# Nanobody changes against a NifU C-terminal domain protein, worked through one design at a time

Target, a NifU C-terminal domain-containing protein from a candidate-phylum bacterium: MEQQTKEKFIEEIERVLQVVREGLAMHGGNVELVDCEADTGKVSLRLQGACVGCPMSEMTFKAGIEEALFEMVPSVKEVIQVD
Starting nanobody (VHH), the first template: QVQLVESGGGLVQAGGSLRLSCAVSGRIDSGYLLGWFRQAPGKEREFVATITISSDIPLYADSVKGRFTISRDTAKNMVFLQMNSLKIEDTALYYCAVHSLWRGFLLTRASAVDYWGQGTQVTVSS

Co-folded model of the target and the binder:
Amino acid sequence: MEQQTKEKFIEEIERVLQVVREGLAMHGGNVELVDCEADTGKVSLRLQGACVGCPMSEMTFKAGIEEALFEMVPSVKEVIQVD
Amino acid sequence: QVQLVESGGGLVQAGGSLRLSCAVSGRIDSGYLLGWFRQAPGKEREFVATITISSDIPLYADSVKGRFTISRDTAKNMVFLQMNSLKIEDTALYYCAVHSLWRGFLLTRASAVDYWGQGTQVTVSS
């Protein structure tokens, strides 16, 4: 692995999250990258704000963000939502 | 209300380049993505690249990263796909697509696309 593996991992994740944030902002929400582990592919996210009017909102958004990360950042293996 | 017309497809030798264009008619708001999907014979439509309308942030499928570049000309309401170092497996019908960030953040799923173009054929020969 190259010396910059974690930095590149974060950069790839944040690129996807920048797109996700555009959608979340329309609902008054946001997402924070709390932590990630390049060697295991574990990513910890915090959903912020409210998706008022979306009763399934956190599970639906987490699943969509998860799918986007798995597809766009192949080294991501697990996405955990933290409170 | 939105129509998408692709052009620029054709026959090209492996290792060559093509530039696809998509003319967009109608208004697309900031909560949308403009992008490209492709479909090889007998396969499902697969994601290639997308770009956000508000910030021009590009995302690429891993299979084309480093070889393809998506861009926009906002004044002409167009989106482009520059395809370099083409491979035989890039042979497909390429579709321009618009989809919303409103629900579920299904950034790469064809089922989330709101508007499709008719497609332009890219054929890569050895």

Numbering simply counts along each chain as shown, so the nanobody numbers are not Kabat or IMGT. The structures and the binding outcomes here all come from computation; nobody has measured them.

The modelled site lies on two helical stretches of the target, Arg15 to His27 and Gly64 to Met72. Val16, Val19, Val20, Ala68 and Met72 offer a greasy surface, Glu22, Glu67 and Glu71 supply negative charge, and Arg15 adds a positive charge at one side. In the nanobody, CDR2 mostly meets Val19 and Glu22, while CDR3 covers much of the rest. Each design below changes the current template, which is replaced only when a design is predicted to beat it.

## T108S

Thr108, in CDR3, hydrogen-bonds to the target's Glu71 and rests against Met72. Serine keeps the hydroxyl but drops a methyl group. The predicted effect is neutral, so the template stays. Ser108 still touches Glu71, though without a listed hydrogen bond, and the Met72 contact goes. The lost methyl may explain the latter, at little apparent cost here.

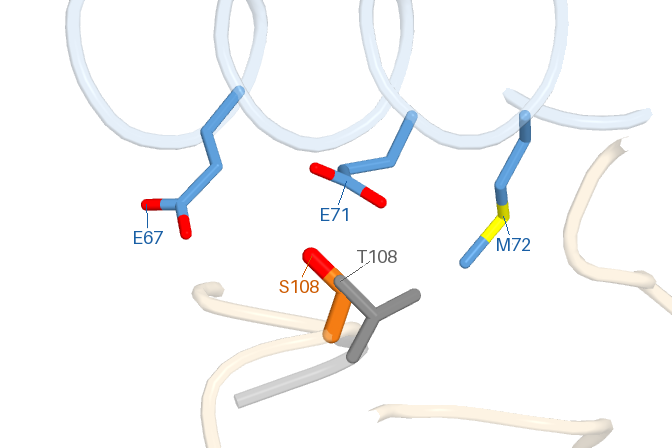
T108S in close-up, with the old side chain gray, the new one orange and the target's Glu67, Glu71 and Met72 blue. The close-ups each come from a single predicted structure, whose polar contacts are dashed; the text counts only contacts that most of the models share.

## L59Y

Leu59, in CDR2, lies against the target's Arg15 and Val19. Tyrosine is larger, aromatic and carries a hydroxyl. This design is predicted to bind far more weakly, and the template is kept. The model can't place Tyr59 with confidence, so there are no new contacts to read. One possibility is that the bulkier ring doesn't fit beside the present neighbors.

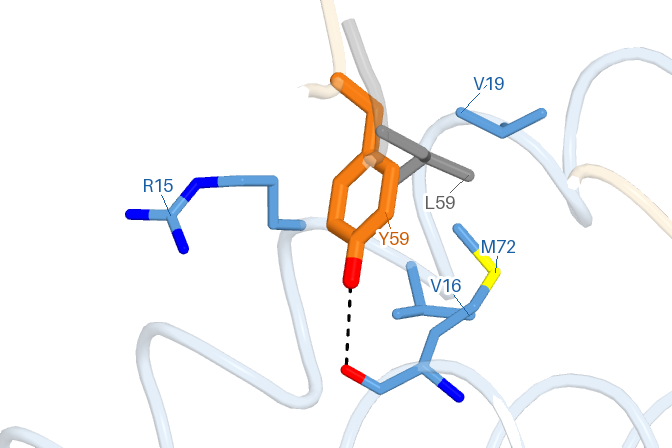
L59Y in close-up, with the target's Arg15, Val16, Val19 and Met72.

## W102Y

Trp102, in CDR3, covers the target's Met26 and His27. Tyrosine is a smaller aromatic. Predicted binding hardly moves, and the template remains as it was. Tyr102 keeps Met26 but loses His27, in line with its smaller size. Elsewhere, Thr52 loses its hydrogen bond to Glu22 and Arg109 its salt bridge with Glu71, while Lys65 gains a hydrogen bond to the backbone of Met72. These shifts may roughly cancel.

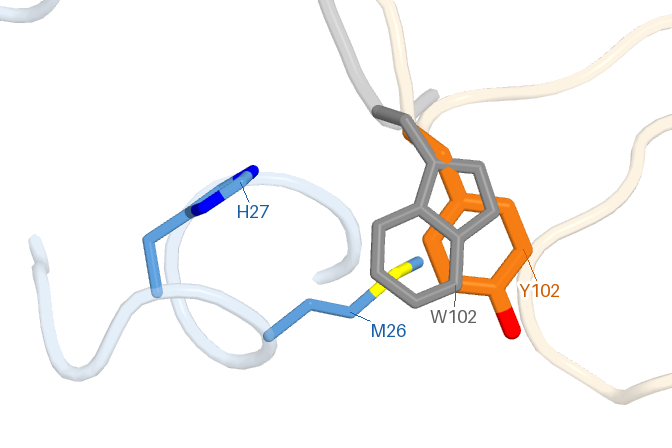
W102Y in close-up, with the target's Met26 and His27.

## L59V

Back at Leu59, which touches the target's Arg15 and Val19, valine is a shorter greasy side chain. The design is predicted to impair binding, plainly but less drastically than tyrosine did, and it is not carried forward. Val59 has no confidently modelled position. Its smaller size probably leaves it less able to cover the surface that leucine reaches.

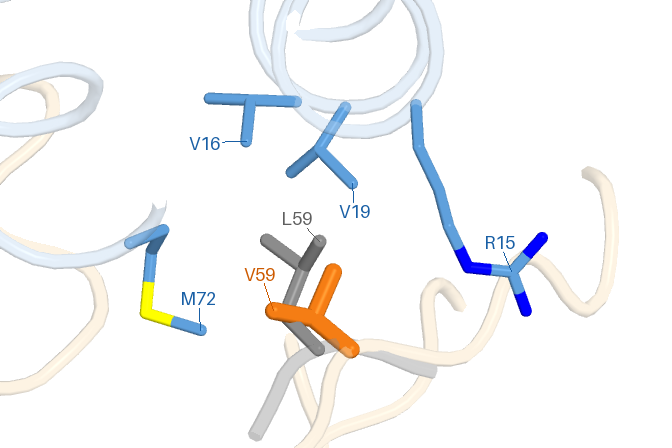
L59V in close-up, with the target's Arg15, Val16, Val19 and Met72.

## R109N

Arg109, in CDR3, forms salt bridges with the target's Glu67 and Glu71. Asparagine is polar but uncharged, and shorter. Surprisingly, the predicted effect is close to nil; the template does not change. Asn109 makes no lasting contact with the target, and Asp62 also lets go of Pro74. Perhaps the salt bridges sit where water already weakens them, so losing them costs little.

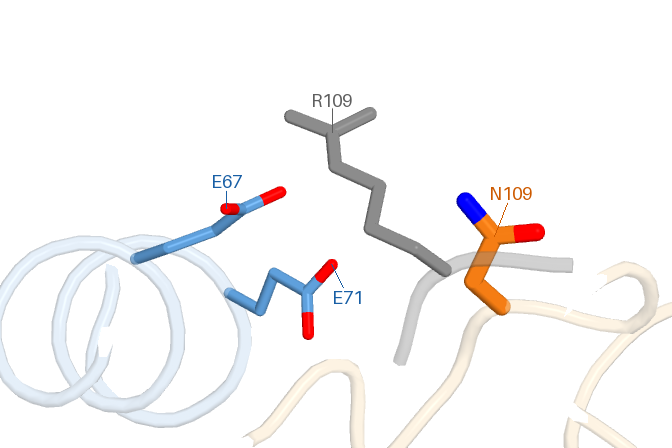
R109N in close-up, with the target's Glu67 and Glu71.

## A110P

Ala110, in CDR3, has no steady contact with the target. Proline would stiffen the backbone beside Arg109. Binding is predicted to stay about level, leaving the template in place. Pro110 doesn't touch the target either. Nearby, Arg109 loses its salt bridge with Glu71 while Thr108 picks up contact with that same residue, a small rearrangement that seems to balance out.

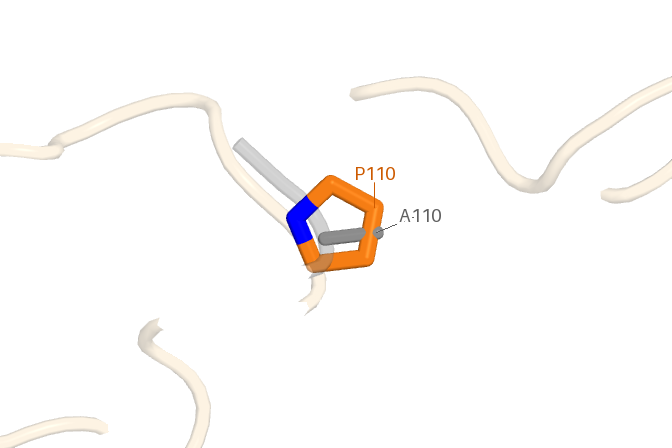
A110P in close-up; no target residue is close enough to be drawn.

## S55G

Ser55, in CDR2, hydrogen-bonds to the target's Glu22. Glycine removes the side chain altogether. The design is predicted to perform much like the template, which is retained. Gly55 hydrogen-bonds to Glu22 through its own backbone, which may be why the missing hydroxyl isn't felt.

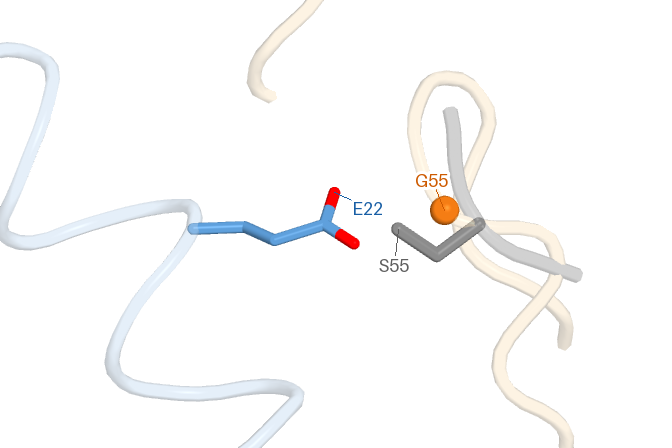
S55G in close-up, with the target's Glu22.

## S55T

At the same Ser55, still hydrogen-bonded to the target's Glu22, threonine keeps the hydroxyl and adds a methyl. Once more there is no real predicted difference, and the template holds. Thr55 keeps the hydrogen bond and also lies against Glu22. A methyl next to a charged side chain probably adds little.

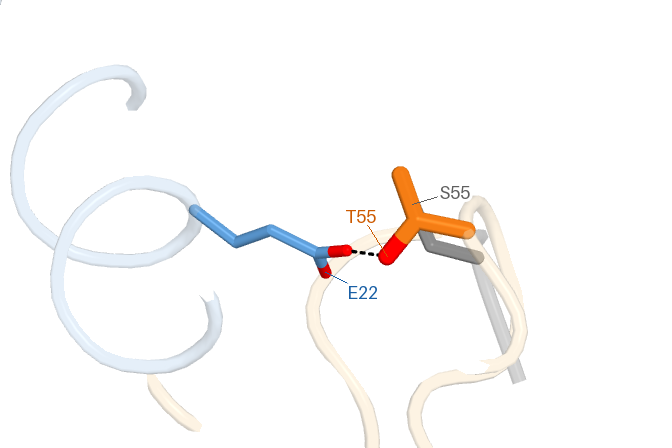
S55T in close-up, with the target's Glu22.

## L107F

Leu107, in CDR3, sits on the target's Val19 and Ala68. Phenylalanine swaps a branched chain for a larger flat ring. This design is predicted to improve binding, so it becomes the new template. Phe107 keeps both contacts and adds Met72. The likely reason is size: a broader greasy side chain covers more of a greasy patch.

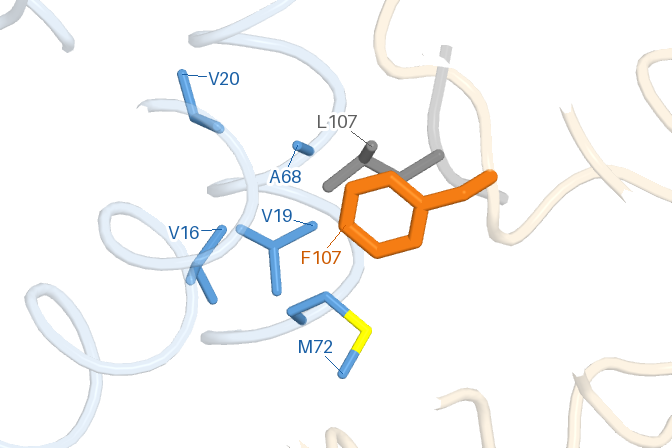
L107F in close-up, with the target's Val16, Val19, Val20, Ala68 and Met72.

## F107W

Phe107 now touches the target's Val19, Ala68 and Met72. Tryptophan is larger still. It is predicted to bind more tightly than the phenylalanine version, and the template now carries Trp107. The new side chain keeps all three contacts and reaches Val16 as well. Leu106 loses Glu67 and Thr108 loses Met72, but the wider aromatic cover seems to outweigh that.

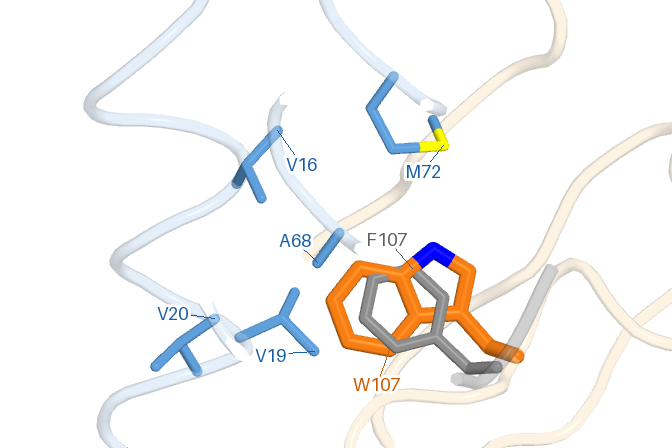
F107W in close-up, with the target's Val16, Val19, Val20, Ala68 and Met72.

## L59Y, on the Trp107 template

Leu59 now touches the target's Arg15, Val16 and Val19. The change to tyrosine is the same one as before, but its CDR3 neighborhood is different. This time the predicted effect is strongly positive, and the template takes on Tyr59 alongside Trp107. Tyr59 has a confident position against Arg15, Val16 and Met72. Some contacts made by Phe47, Ile57 and Phe105 disappear. Since the same change did badly with Leu107, its benefit appears to depend on the larger residue at 107, perhaps because the two together cover the greasy patch.

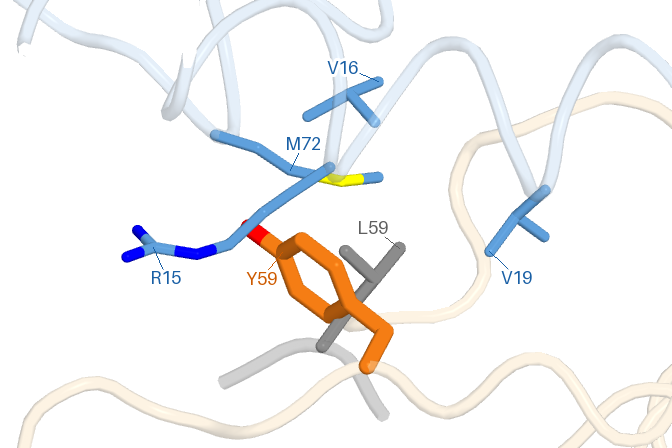
L59Y on the Trp107 template, with the target's Arg15, Val16, Val19 and Met72.

## S54R

Ser54, in CDR2, engages the target's Glu22 through hydrogen bonds from both backbone and side chain. Arginine is long and positively charged. The prediction is a draw, and the template stands. Arg54 keeps the backbone hydrogen bond and lies against Glu22, but no salt bridge is modelled. Attraction between opposite charges may make up for the lost side-chain hydrogen bond.

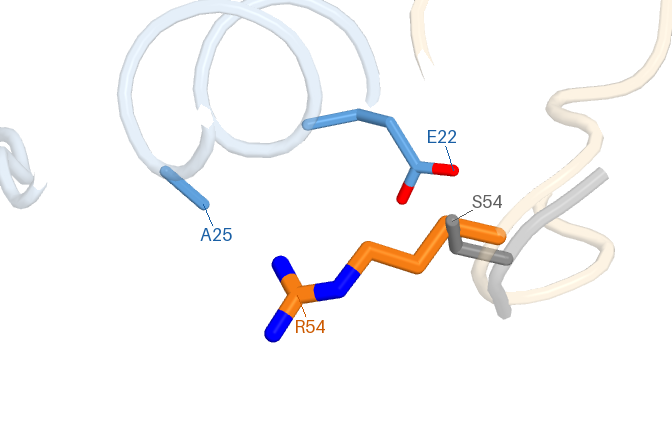
S54R in close-up, with the target's Glu22 and Ala25.

## W107F

Trp107 now covers the target's Val16, Val19, Val20 and Met72. Phenylalanine is the smaller ring it replaced earlier. Going back makes little predicted difference, and Trp107 stays in the template. Phe107 holds on to Val19 and Met72 but gives up Val16 and Val20. With Tyr59 already touching Val16, the extra reach of tryptophan may matter less than it did.

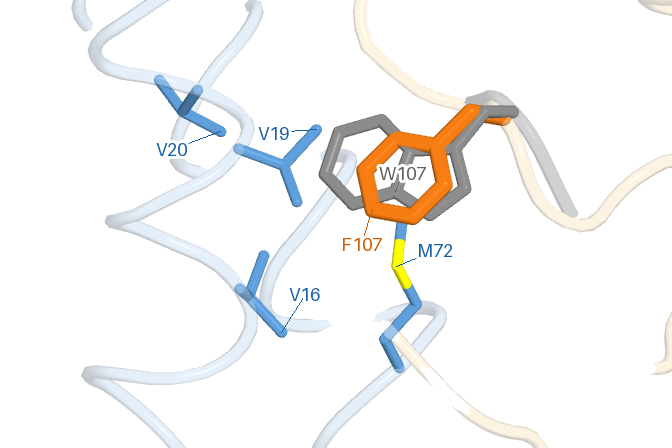
W107F in close-up, with the target's Val16, Val19, Val20 and Met72.

## T108S, on the Tyr59/Trp107 template

Thr108 now touches only the target's Met72. Serine again removes one methyl. Here the design is predicted to be far weaker than the template, and it is dropped. Ser108 has only marginal contact with Glu71 and Met72, and Ser54 loses its backbone hydrogen bond to Glu22. Losing a methyl from a greasy contact fits the direction, but the contacts don't account for so large a drop, or for why the first template tolerated the same change.

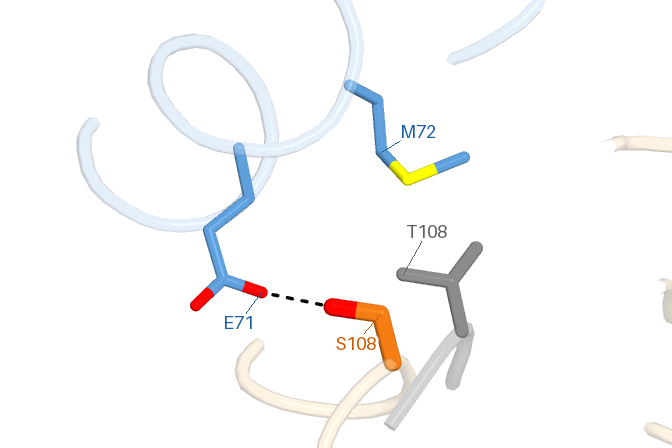
T108S on the Tyr59/Trp107 template, with the target's Glu71 and Met72.

## S30D

Ser30, in CDR1, makes only slight contact with the target's Glu22. Aspartate introduces a negative charge. Predicted binding is essentially unchanged, and so is the template. Asp30 makes an equally slight contact, now with Met26. A residue this marginal probably has little influence either way.

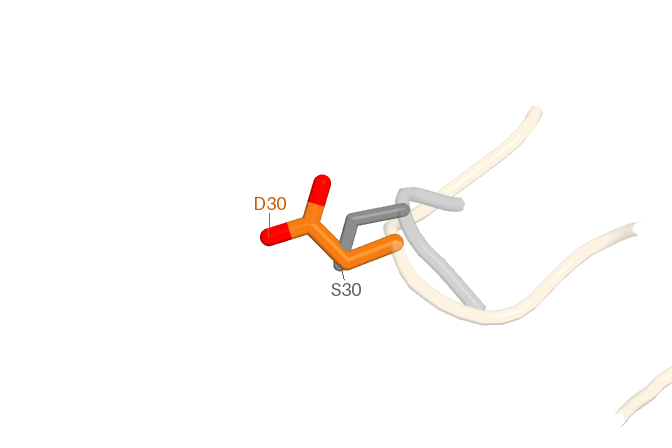
S30D in close-up; no target residue is close enough to be drawn.

## L33F

Leu33, in CDR1, lies against the target's Val19. Phenylalanine is also greasy, but larger. The design is predicted to impair binding severely, and the template keeps Leu33. Phe33 still touches Val19, so the contacts don't explain the loss. Crowding from the bigger ring is a reasonable guess, no more.

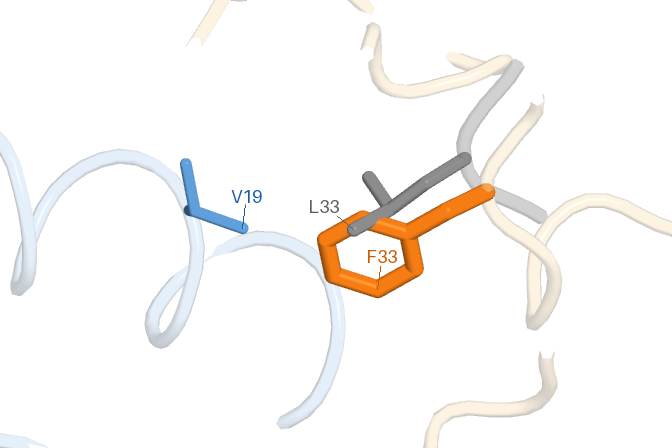
L33F in close-up, with the target's Val19.

## T52I

Thr52, in CDR2, touches the target's Val19 and Glu22 and hydrogen-bonds to Glu22. Isoleucine is greasy and has no hydroxyl. The predicted effect is strongly negative, and the change is not kept. Ile52 can't be placed confidently. Its side chain cannot hydrogen-bond to Glu22, which is a likely part of the problem.

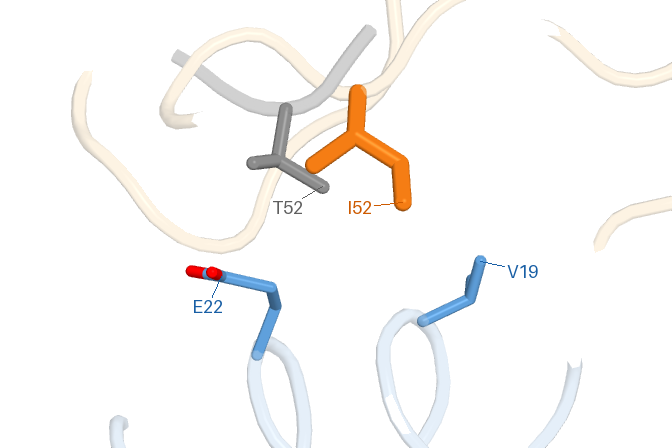
T52I in close-up, with the target's Val19 and Glu22.

## Y59R

Tyr59 touches the target's Arg15, Val16 and Met72. Arginine is long but positively charged. It is predicted to bind much more weakly, so Tyr59 remains. Arg59 has no confident position. A positive charge near the target's own Arg15, beside a greasy surface, is probably unwelcome.

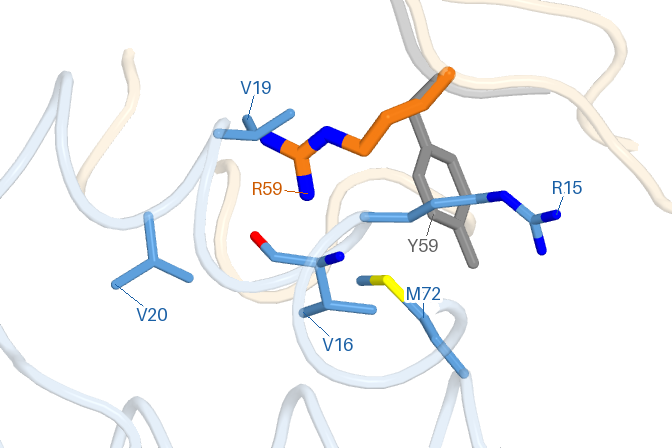
Y59R laid onto the earlier design's pose, with the target's Arg15, Val16, Val19, Val20 and Met72.

## W107I

Trp107 covers the target's Val16, Val19, Val20 and Met72. Isoleucine is greasy but smaller and not aromatic. This design is predicted to fall far below the template, which is unchanged. Ile107 keeps Val19 and Met72, and Leu33 loses Val19. Phenylalanine held the same two contacts at no predicted cost, so the missing aromatic ring may be what matters.

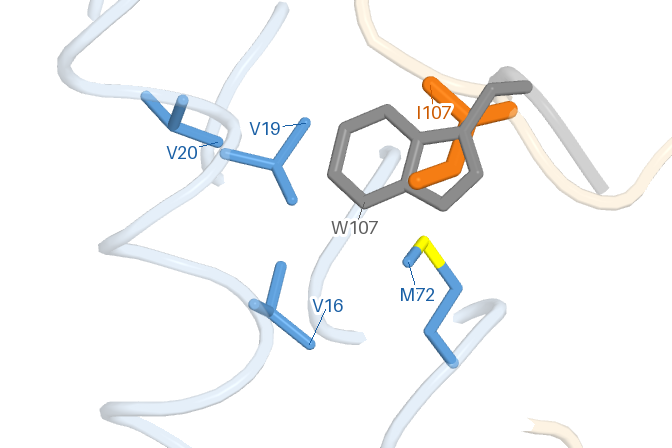
W107I in close-up, with the target's Val16, Val19, Val20 and Met72.

## The best design and what this target wants

The best predicted design carries L59Y/L107W, and is expected to bind far more tightly than the starting nanobody.

Final sequence: QVQLVESGGGLVQAGGSLRLSCAVSGRIDSGYLLGWFRQAPGKEREFVATITISSDIPYYADSVKGRFTISRDTAKNMVFLQMNSLKIEDTALYYCAVHSLWRGFLWTRASAVDYWGQGTQVTVSS

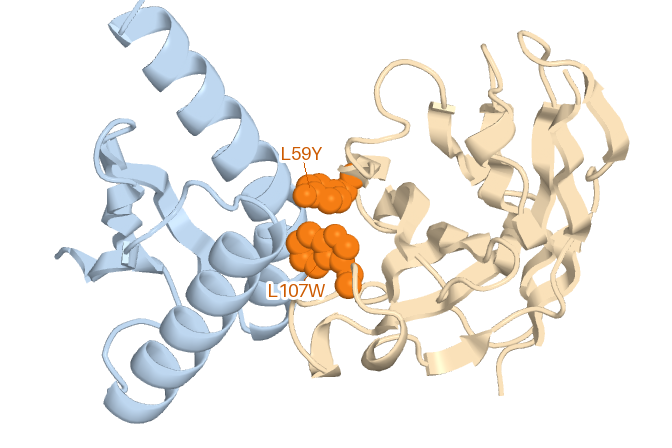
The whole final complex, target pale blue and nanobody pale orange, with the side chains that differ from the start, Tyr59 and Trp107, as orange spheres.

The predictions favor a large aromatic side chain at 107, over the target's Val16, Val19, Val20 and Met72. Tryptophan and phenylalanine look interchangeable once Tyr59 is present; isoleucine does not.

Position 59 is best read together with 107. Tyrosine is favored there with Trp107 but not with Leu107, while valine (tried with Leu107) and arginine (tried with Trp107) both do poorly. Avoid adding positive charge beside the target's Arg15.

Near the target's Glu22, the predictions favor keeping threonine at 52, a polar side chain that can hydrogen-bond. Positions 54 and 55 are more forgiving, perhaps because their backbones can also reach Glu22. Leucine is the safer choice at 33, and threonine at 108 once Tyr59 and Trp107 are in place, though the contacts explain neither preference well.

Salt bridges to Glu67 and Glu71 look less essential than they appear: Arg109 could be replaced at no predicted cost, though only on the first template. The broader lesson is to cover the greasy patch first, and to retest a failed change when its neighbors change.